# A nanobody against a BIG2 domain-containing protein

Our target was a BIG2 domain-containing protein from the Bacteroidota/Chlorobiota group.

Target sequence: MKIEMLLLTVISLFALSCSTEPEPRAHIAVFPTTMTLKVGTSRPASAIVRDYKGIAPTIVWFSRGGAVALFPVSGTLVTVTGRQVGVDAARATVSSYTVDDGFLTVTVTR

Starting nanobody, numbered sequentially along the chain: QVQLVESGGGLVQAGGSLRLSCAASGSISRFPIIGWYRQAPGKQRELVAAITNEGNTIYADSVKGRFTLSRDNAKNTVYLQMNSLKPEDTAVYYCNVTGDEEYWGQGTQVTVSS

Predicted starting complex, target first:
């Protein structure tokens, strides 16, 4: 009686405590994370969604300032073009709030 | 740590073709972006084409439809097929790999005569 009850209690406790560790957060890895461009020149940047369950959402790119142009604005590969001297950022994002954004810092020089 | 060796450059008549190769001393799959750049005398170095591990490509407008970028992961090699060459394509062509680190090759000369 006691041994059977202890065994059931241990099994139930083990089943209830058998939660897995939290999965790593889904995020966007950007390559490179920094770049330097002269005005009128271009370099590529890429991004990929990491640690996402299921089909990865489409990446969309935004510039924060006016120093760079980005083309195309969606997908894993973008051309970054220097437009004017300054420091700017390109943000890679998806529609899911559970995916942390990726960032690229761009310095544009003469 | 990674060496890139370009080959396949040379002298060609306008309208001709060349195939450039970039051989890497290590696995190219560890670099998210592999690209070709070119620099003509007195000009800034410009992006020609780039490819990702997934095979996505971008091209400069001046070479679209004439140049094709491809990769052979088994040989750690990236290729640039250059068709319908023009004198304006004359430059030193450089291979580049980009990720957390960036590496350049030594360059290979392409000369297109009219």
């Amino acid at each position: 009686m006691k041994i059977e009850m202890l065994l059931l209690t241990v099994i139930s406790l083990f089943a209830l405590s058998c939660s897995t560790e939290p999965e790593p957060r889904a995020h966007i890895a950007v390559f490179p994370t920094t770049m330097t461009l002269k005005v009128g020149t271009s370099r590529p940047a890429s991004a990929i969604v990491r640690d996402y369950k299921g089909i990865a959402p489409t990446i969309v790119w935004f510039s924060r300032g006016g120093a760079v142009a980005l083309f195309p604005v969606s997908g894993t590969l973008v051309t970054v073009t220097g437009r004017q001297v300054g420091v700017d950022a390109a943000r890679a994002t998806v529609s899911s709030y559970t995916v942390d954004d990726g960032f690229l810092t761009v310095t544009v020089t003469r | 740590q990674v060496q890139l060796v370009e080959s396949g450059g040379g002298l060609v008549q306008a309208g001709g073709s060349l195939r450039l190769s970039c051989a890497a001393s290590g696995s190219i799959s560890r670099f998210p972006i592999i690209g070709w750049y070119r620099q003509a005398p007195g000009k800034q170095r410009e992006l020609v084409a780039a490819i990702t591990n997934e095979g996505n490509t971008i091209y400069a407008d001046s070479v679209k439809g004439r140049f094709t970028l491809s990769r052979d992961n088994a040989k750690n090699t990236v290729y640039l097929q250059m068709n319908s060459l023009k004198p304006e394509d004359t430059a030193v062509y450089y291979c580049n790999v980009t990720g957390d680190e960036e590496y350049w090759g030594q360059g290979t000369q392409v000369t297109v005569s009219s």

Every structure and binding effect here was computed rather than measured, so take each as a prediction.

## Around the target's Pro44

We began with arginine in place of the binder's Ala50, in CDR2, and this mutant was predicted to bind far more weakly. Alanine had rested against the target's Pro44, whereas arginine gave no reliable model of the complex. A long, charged side chain probably could not fit there.

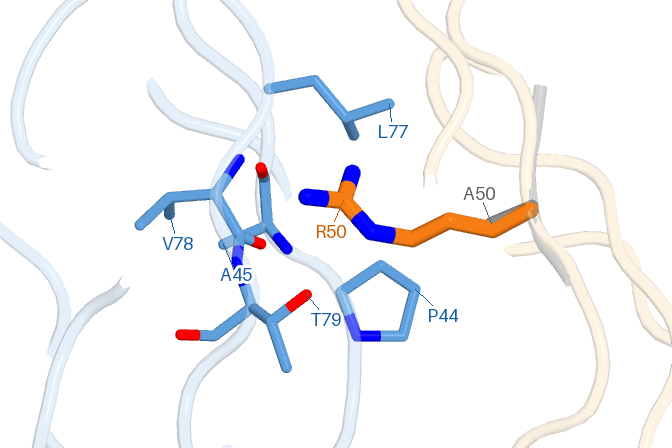
Arginine (orange) in place of Ala50 (gray), overlaid on the earlier pose, with target Pro44, Leu77 and Thr79 among the blue residues. In every panel, a dashed line is a polar contact in that particular model; the description keeps to bonds found in a majority of the models.

Tryptophan in place of Ile33, in the binder's CDR1, was predicted to be strongly deleterious. Isoleucine had lain along the target's strand at Pro44, Ala45 and Ser46. The mutant could not be placed with confidence, which suggested too little room for so large a ring.

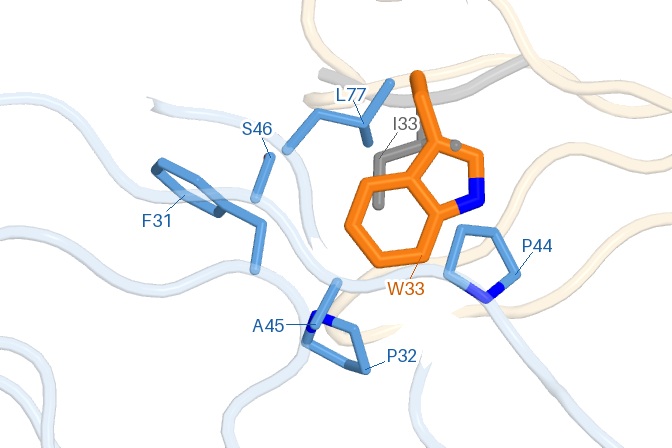
Tryptophan in place of Ile33, overlaid on the earlier pose beside target Pro44, Ala45 and Ser46.

Next came arginine in place of Ile33 with serine in place of Asn56, a pair expected to reduce affinity sharply. No dependable pose emerged. The swaps may have disturbed both the strand packing and Asn56's hydrogen bond to the target's Thr76, but their effects could not be separated.

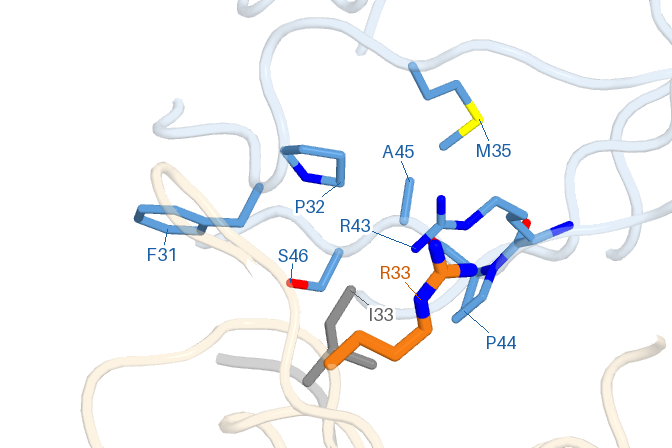
Arginine in place of Ile33, overlaid on the earlier pose near target Phe31, Pro44 and Ser46.

## CDR1 and the target's Phe31

Isoleucine in place of the binder's Pro32, lysine in place of Thr57 and phenylalanine in place of Glu102 were together predicted to be highly deleterious. Proline had met the target's Phe31, threonine had grazed its Leu77, and glutamate had formed a salt bridge with its Arg43. Losing that charge pair was one plausible cause, though the mutant left no trustworthy pose to inspect.

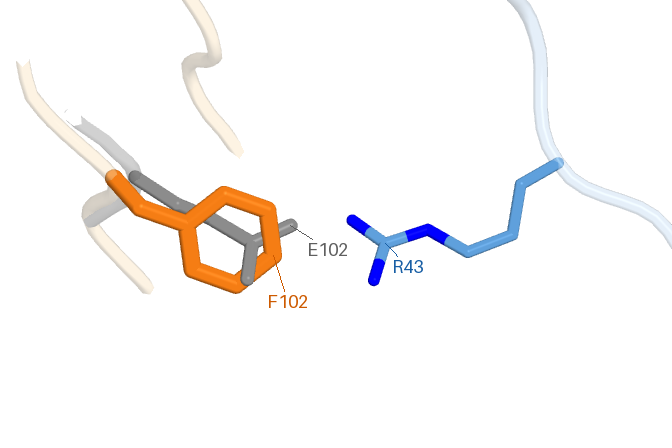
Phenylalanine in place of Glu102, overlaid on the earlier pose beside target Arg43.

What about leucine in place of Ile33? This mutant was predicted to bind more weakly. Leucine still covered the target's Pro44, Ala45 and Ser46, and the binder's Tyr37 and Thr98 even gained packing against target Pro44 and Phe31, respectively. The contacts did not explain the loss; perhaps isoleucine's branching simply fitted the strand better.

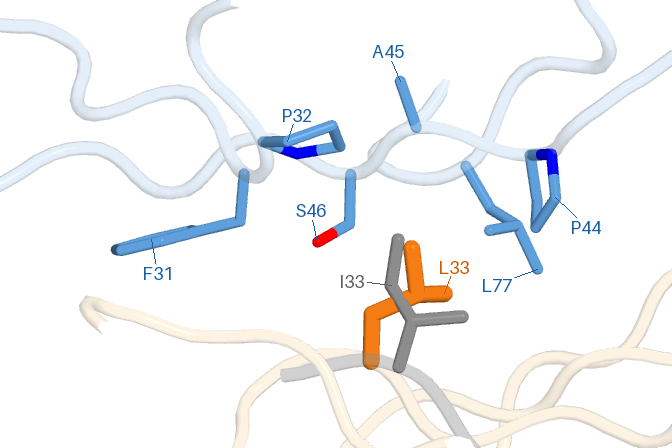
Leucine in place of Ile33, with target Pro44, Ala45 and Ser46.

Leucine in place of the binder's Pro32 was expected to reduce affinity greatly. Proline's compact ring had sat against the target's aromatic Phe31, while leucine found no lasting partner. Being nonpolar was apparently not enough at this position.

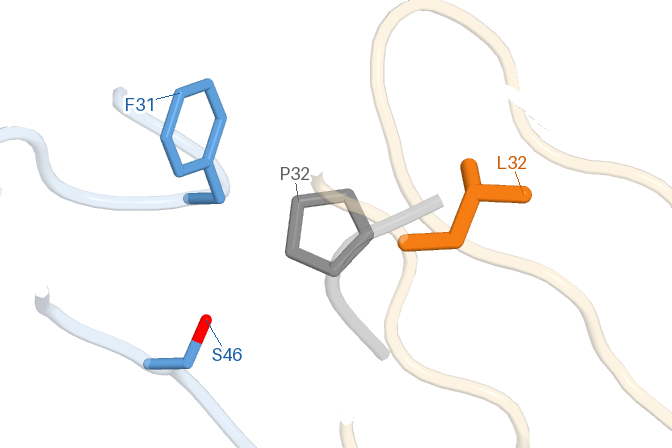
Leucine in place of binder Pro32, with target Phe31 and Ser46.

A mutant with glycine in place of the binder's Pro32, glycine in place of Asn56 and valine in place of Ile58 was predicted to bind more weakly. Position 32 let go of target Phe31, and position 56 traded its hydrogen bond to target Thr76 for a light touch on Leu77. Valine kept target Leu77 but exchanged Pro44 and Thr79 for Val78. New contacts elsewhere, including a hydrogen bond from binder Thr98 to target Arg43, seemingly did not compensate.

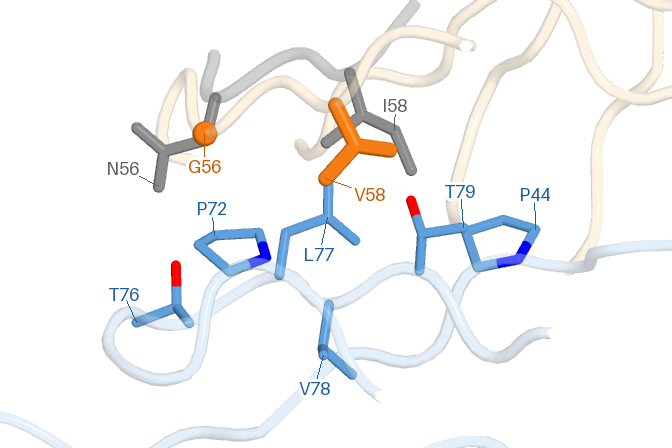
Valine in place of Ile58 and glycine in place of Asn56, with target Thr76, Leu77 and Val78.

Tyrosine in place of the binder's Pro32 was predicted to be severely deleterious. Yet it kept contact with the target's Phe31 and added a hydrogen bond to its Arg50. Farther off, binder Leu47 lost target Arg43, and binder Ile58 lost target Pro44. The larger ring may have shifted the whole nanobody.

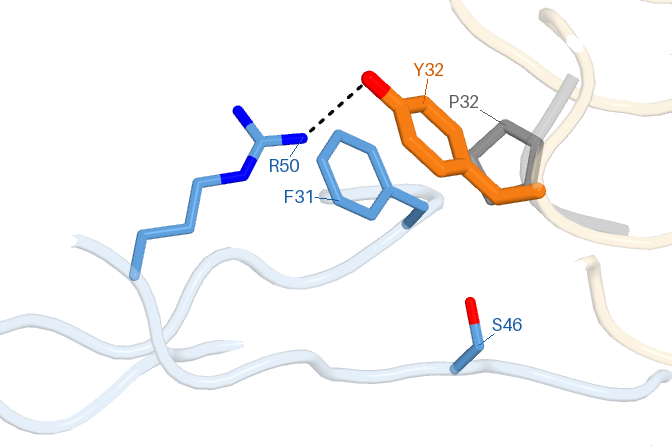
Tyrosine in place of binder Pro32, with target Phe31, Ser46 and Arg50.

## The CDR3 and CDR2 contacts

With aspartate in place of Thr98, in CDR3, the nanobody was predicted to bind much more weakly. Threonine had leaned on the target's own Pro32, and the mutant had no convincing pose. A charge beside that nonpolar ring may have been costly, even with target Arg43 nearby. The starting sequence remained the best design so far.

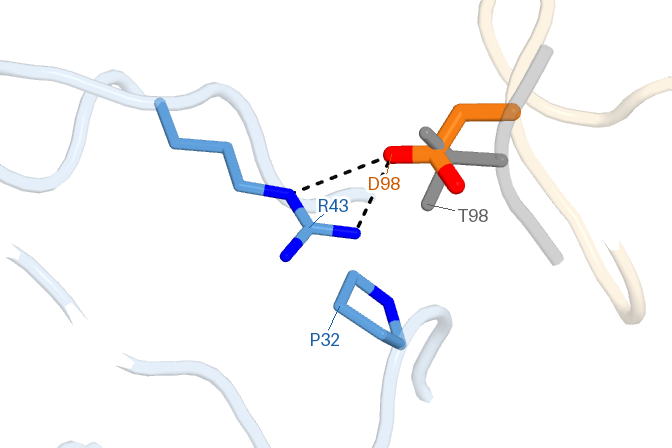
Aspartate in place of Thr98, with target Pro32 and Arg43.

In CDR2, aspartate in place of Thr52 and aspartate in place of Asn56 were together expected to enhance affinity. Position 52 stayed against target Leu77 and gained hydrogen bonds to Ser46 and Thr76. Position 56 kept its bond to target Thr76 and now engaged that residue's backbone too. Carboxylates accept hydrogen bonds well from hydroxyl groups, which may explain the gain.

Binder Glu54 also settled against target Thr76, while binder Gln44 left target Lys38 and Thr41, and binder Thr98 loosened from target Pro32. This mutant became the best design so far, and both swaps were carried forward.

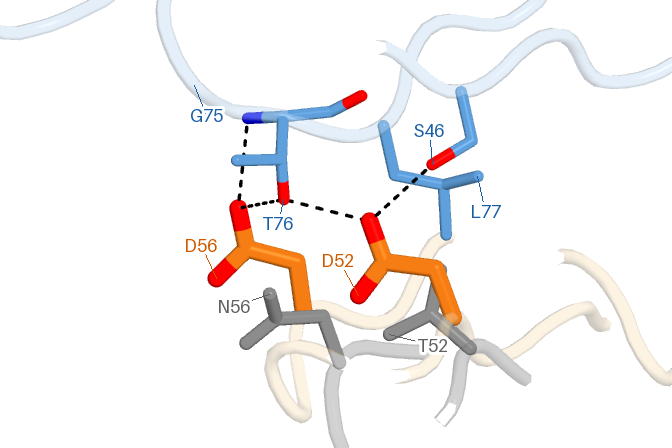
Aspartates in place of Thr52 and Asn56, with target Ser46, Thr76 and Leu77.

On that background, arginine in place of the binder's Pro32, leucine in place of Ile33 and lysine in place of Asp52 were predicted to be strongly deleterious. The complex could not be modelled reliably. Lysine cannot accept hydrogen bonds from target Ser46 and Thr76 as aspartate can, though either CDR1 swap might also have contributed.

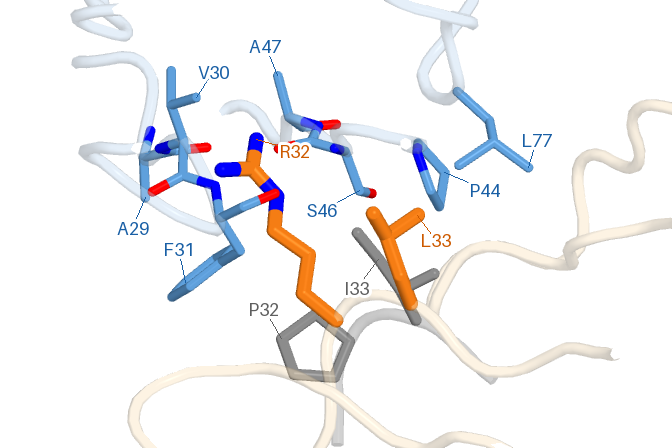
Leucine in place of Ile33 and arginine in place of binder Pro32, overlaid on the earlier pose near target Phe31, Pro44 and Ser46.

Methionine in place of Ile33, paired with alanine in place of Asp52, was expected to reduce affinity substantially. Methionine kept the strand contacts and reached target Leu77. Alanine also touched Leu77 but gave up the hydrogen bonds to target Ser46 and Thr76. Extra packing apparently could not replace that polar anchor.

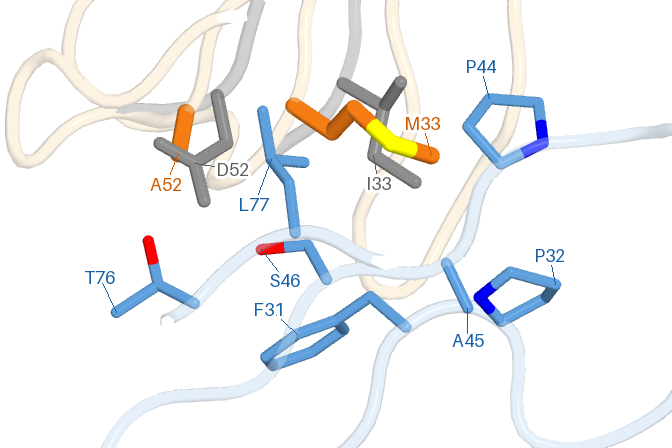
Methionine in place of Ile33 and alanine in place of Asp52, with target Ser46, Thr76 and Leu77.

Back in CDR3, methionine in place of Thr98 was predicted to be beneficial. Threonine had by now only brushed the target's Pro32 and Arg43; methionine brushed these and Pro44. Such faint contacts explained little, although a flexible, nonpolar chain may suit a patch flanked by prolines. The swap joined the best design so far.

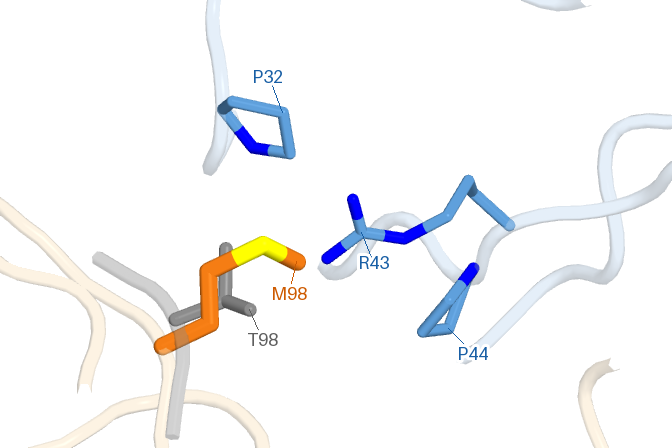
Methionine in place of Thr98, with target Pro32, Arg43 and Pro44.

## From the target's Leu77 to its Phe31

The next mutant carried leucine in place of Ile33, threonine in place of Asp52 and aspartate in place of Glu54, and it was predicted to bind far more weakly. Leucine held the strand contacts, but threonine retained only target Leu77, and the shorter Asp54 no longer reached target Thr76. Binder Asp56 lost its bond to Thr76's backbone, and binder Tyr37 and Leu47 lost packing against target Arg43. A weakened polar network was probably part of the cause.

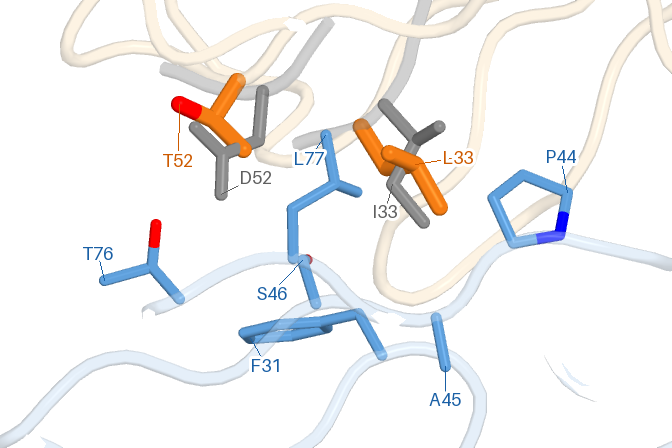
Leucine in place of Ile33 and threonine in place of Asp52, with target Pro44, Ser46, Thr76 and Leu77.

With proline in place of Ala50, alanine in place of Asp56 and valine in place of Ile58, the nanobody was predicted to bind more tightly. Proline kept target Pro44 and added Leu77. Alanine traded hydrogen bonding with target Thr76 for packing against Leu77. Valine also held target Leu77, while moving from Pro44 and Thr79 to Phe71 and Pro72.

Elsewhere, binder Ile33 and Met98 gained packing with target Phe31, and Met98 with target Arg43. A snugger nonpolar surround for Leu77 was a plausible explanation, though no single swap could take the credit. All three entered the best design so far.

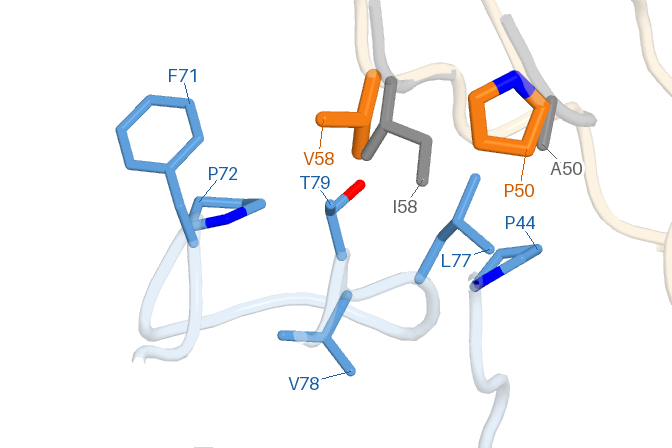
Valine in place of Ile58 and proline in place of Ala50, with target Pro44, Phe71, Pro72 and Leu77.

Isoleucine in place of the binder's Pro32, now on its own, was predicted to be neutral. Like proline, it rested against target Phe31. Gains elsewhere, such as binder Leu47 meeting target Thr79, may have offset Met98's lost packing with target Arg43 and Pro44. Proline stayed.

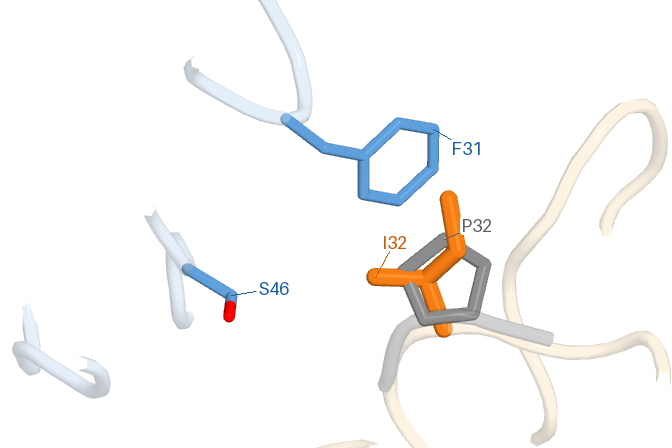
Isoleucine in place of binder Pro32, with target Phe31 and Ser46.

## The whole interface

The best design overall carried proline in place of Ala50, aspartate in place of Thr52, alanine in place of Asn56, valine in place of Ile58 and methionine in place of Thr98. It was predicted to bind far more tightly than the start, with a confidently modelled interface.

Final sequence: QVQLVESGGGLVQAGGSLRLSCAASGSISRFPIIGWYRQAPGKQRELVAPIDNEGATVYADSVKGRFTLSRDNAKNTVYLQMNSLKPEDTAVYYCNVMGDEEYWGQGTQVTVSS

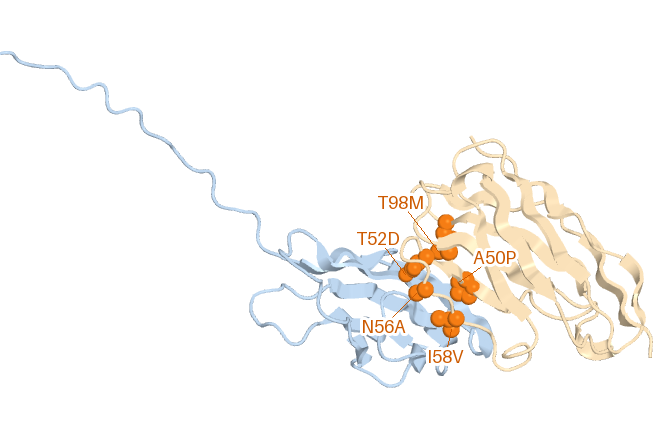
The final complex, with the target pale blue, the binder pale orange and side chains that differ from the start as orange spheres.

So what did this target want from a binder? The predictions favored isoleucine at binder position 33, along the target's strand from Pro44 to Ser46, and proline at 32, against its Phe31, with isoleucine tolerated there in the final background. In CDR2 they favored a hydrogen-bond acceptor, Asp52, facing target Ser46 and Thr76, and compact nonpolar residues at 50, 56 and 58 around target Leu77, although these arrived only in combinations. In CDR3 they favored flexible, nonpolar methionine at 98. Binder Tyr37, Leu47 and Glu102 engaged target Arg43, and binder Glu54 met target Ile48 and Thr76, but none was tested alone.

The predictions argued against arginine at binder position 50, aspartate at 98, leucine or tyrosine at 32, and tryptophan or even leucine at 33. Every combination that removed Asp52 also fared poorly. Overall, they favored close nonpolar fit around a polar anchor over added bulk.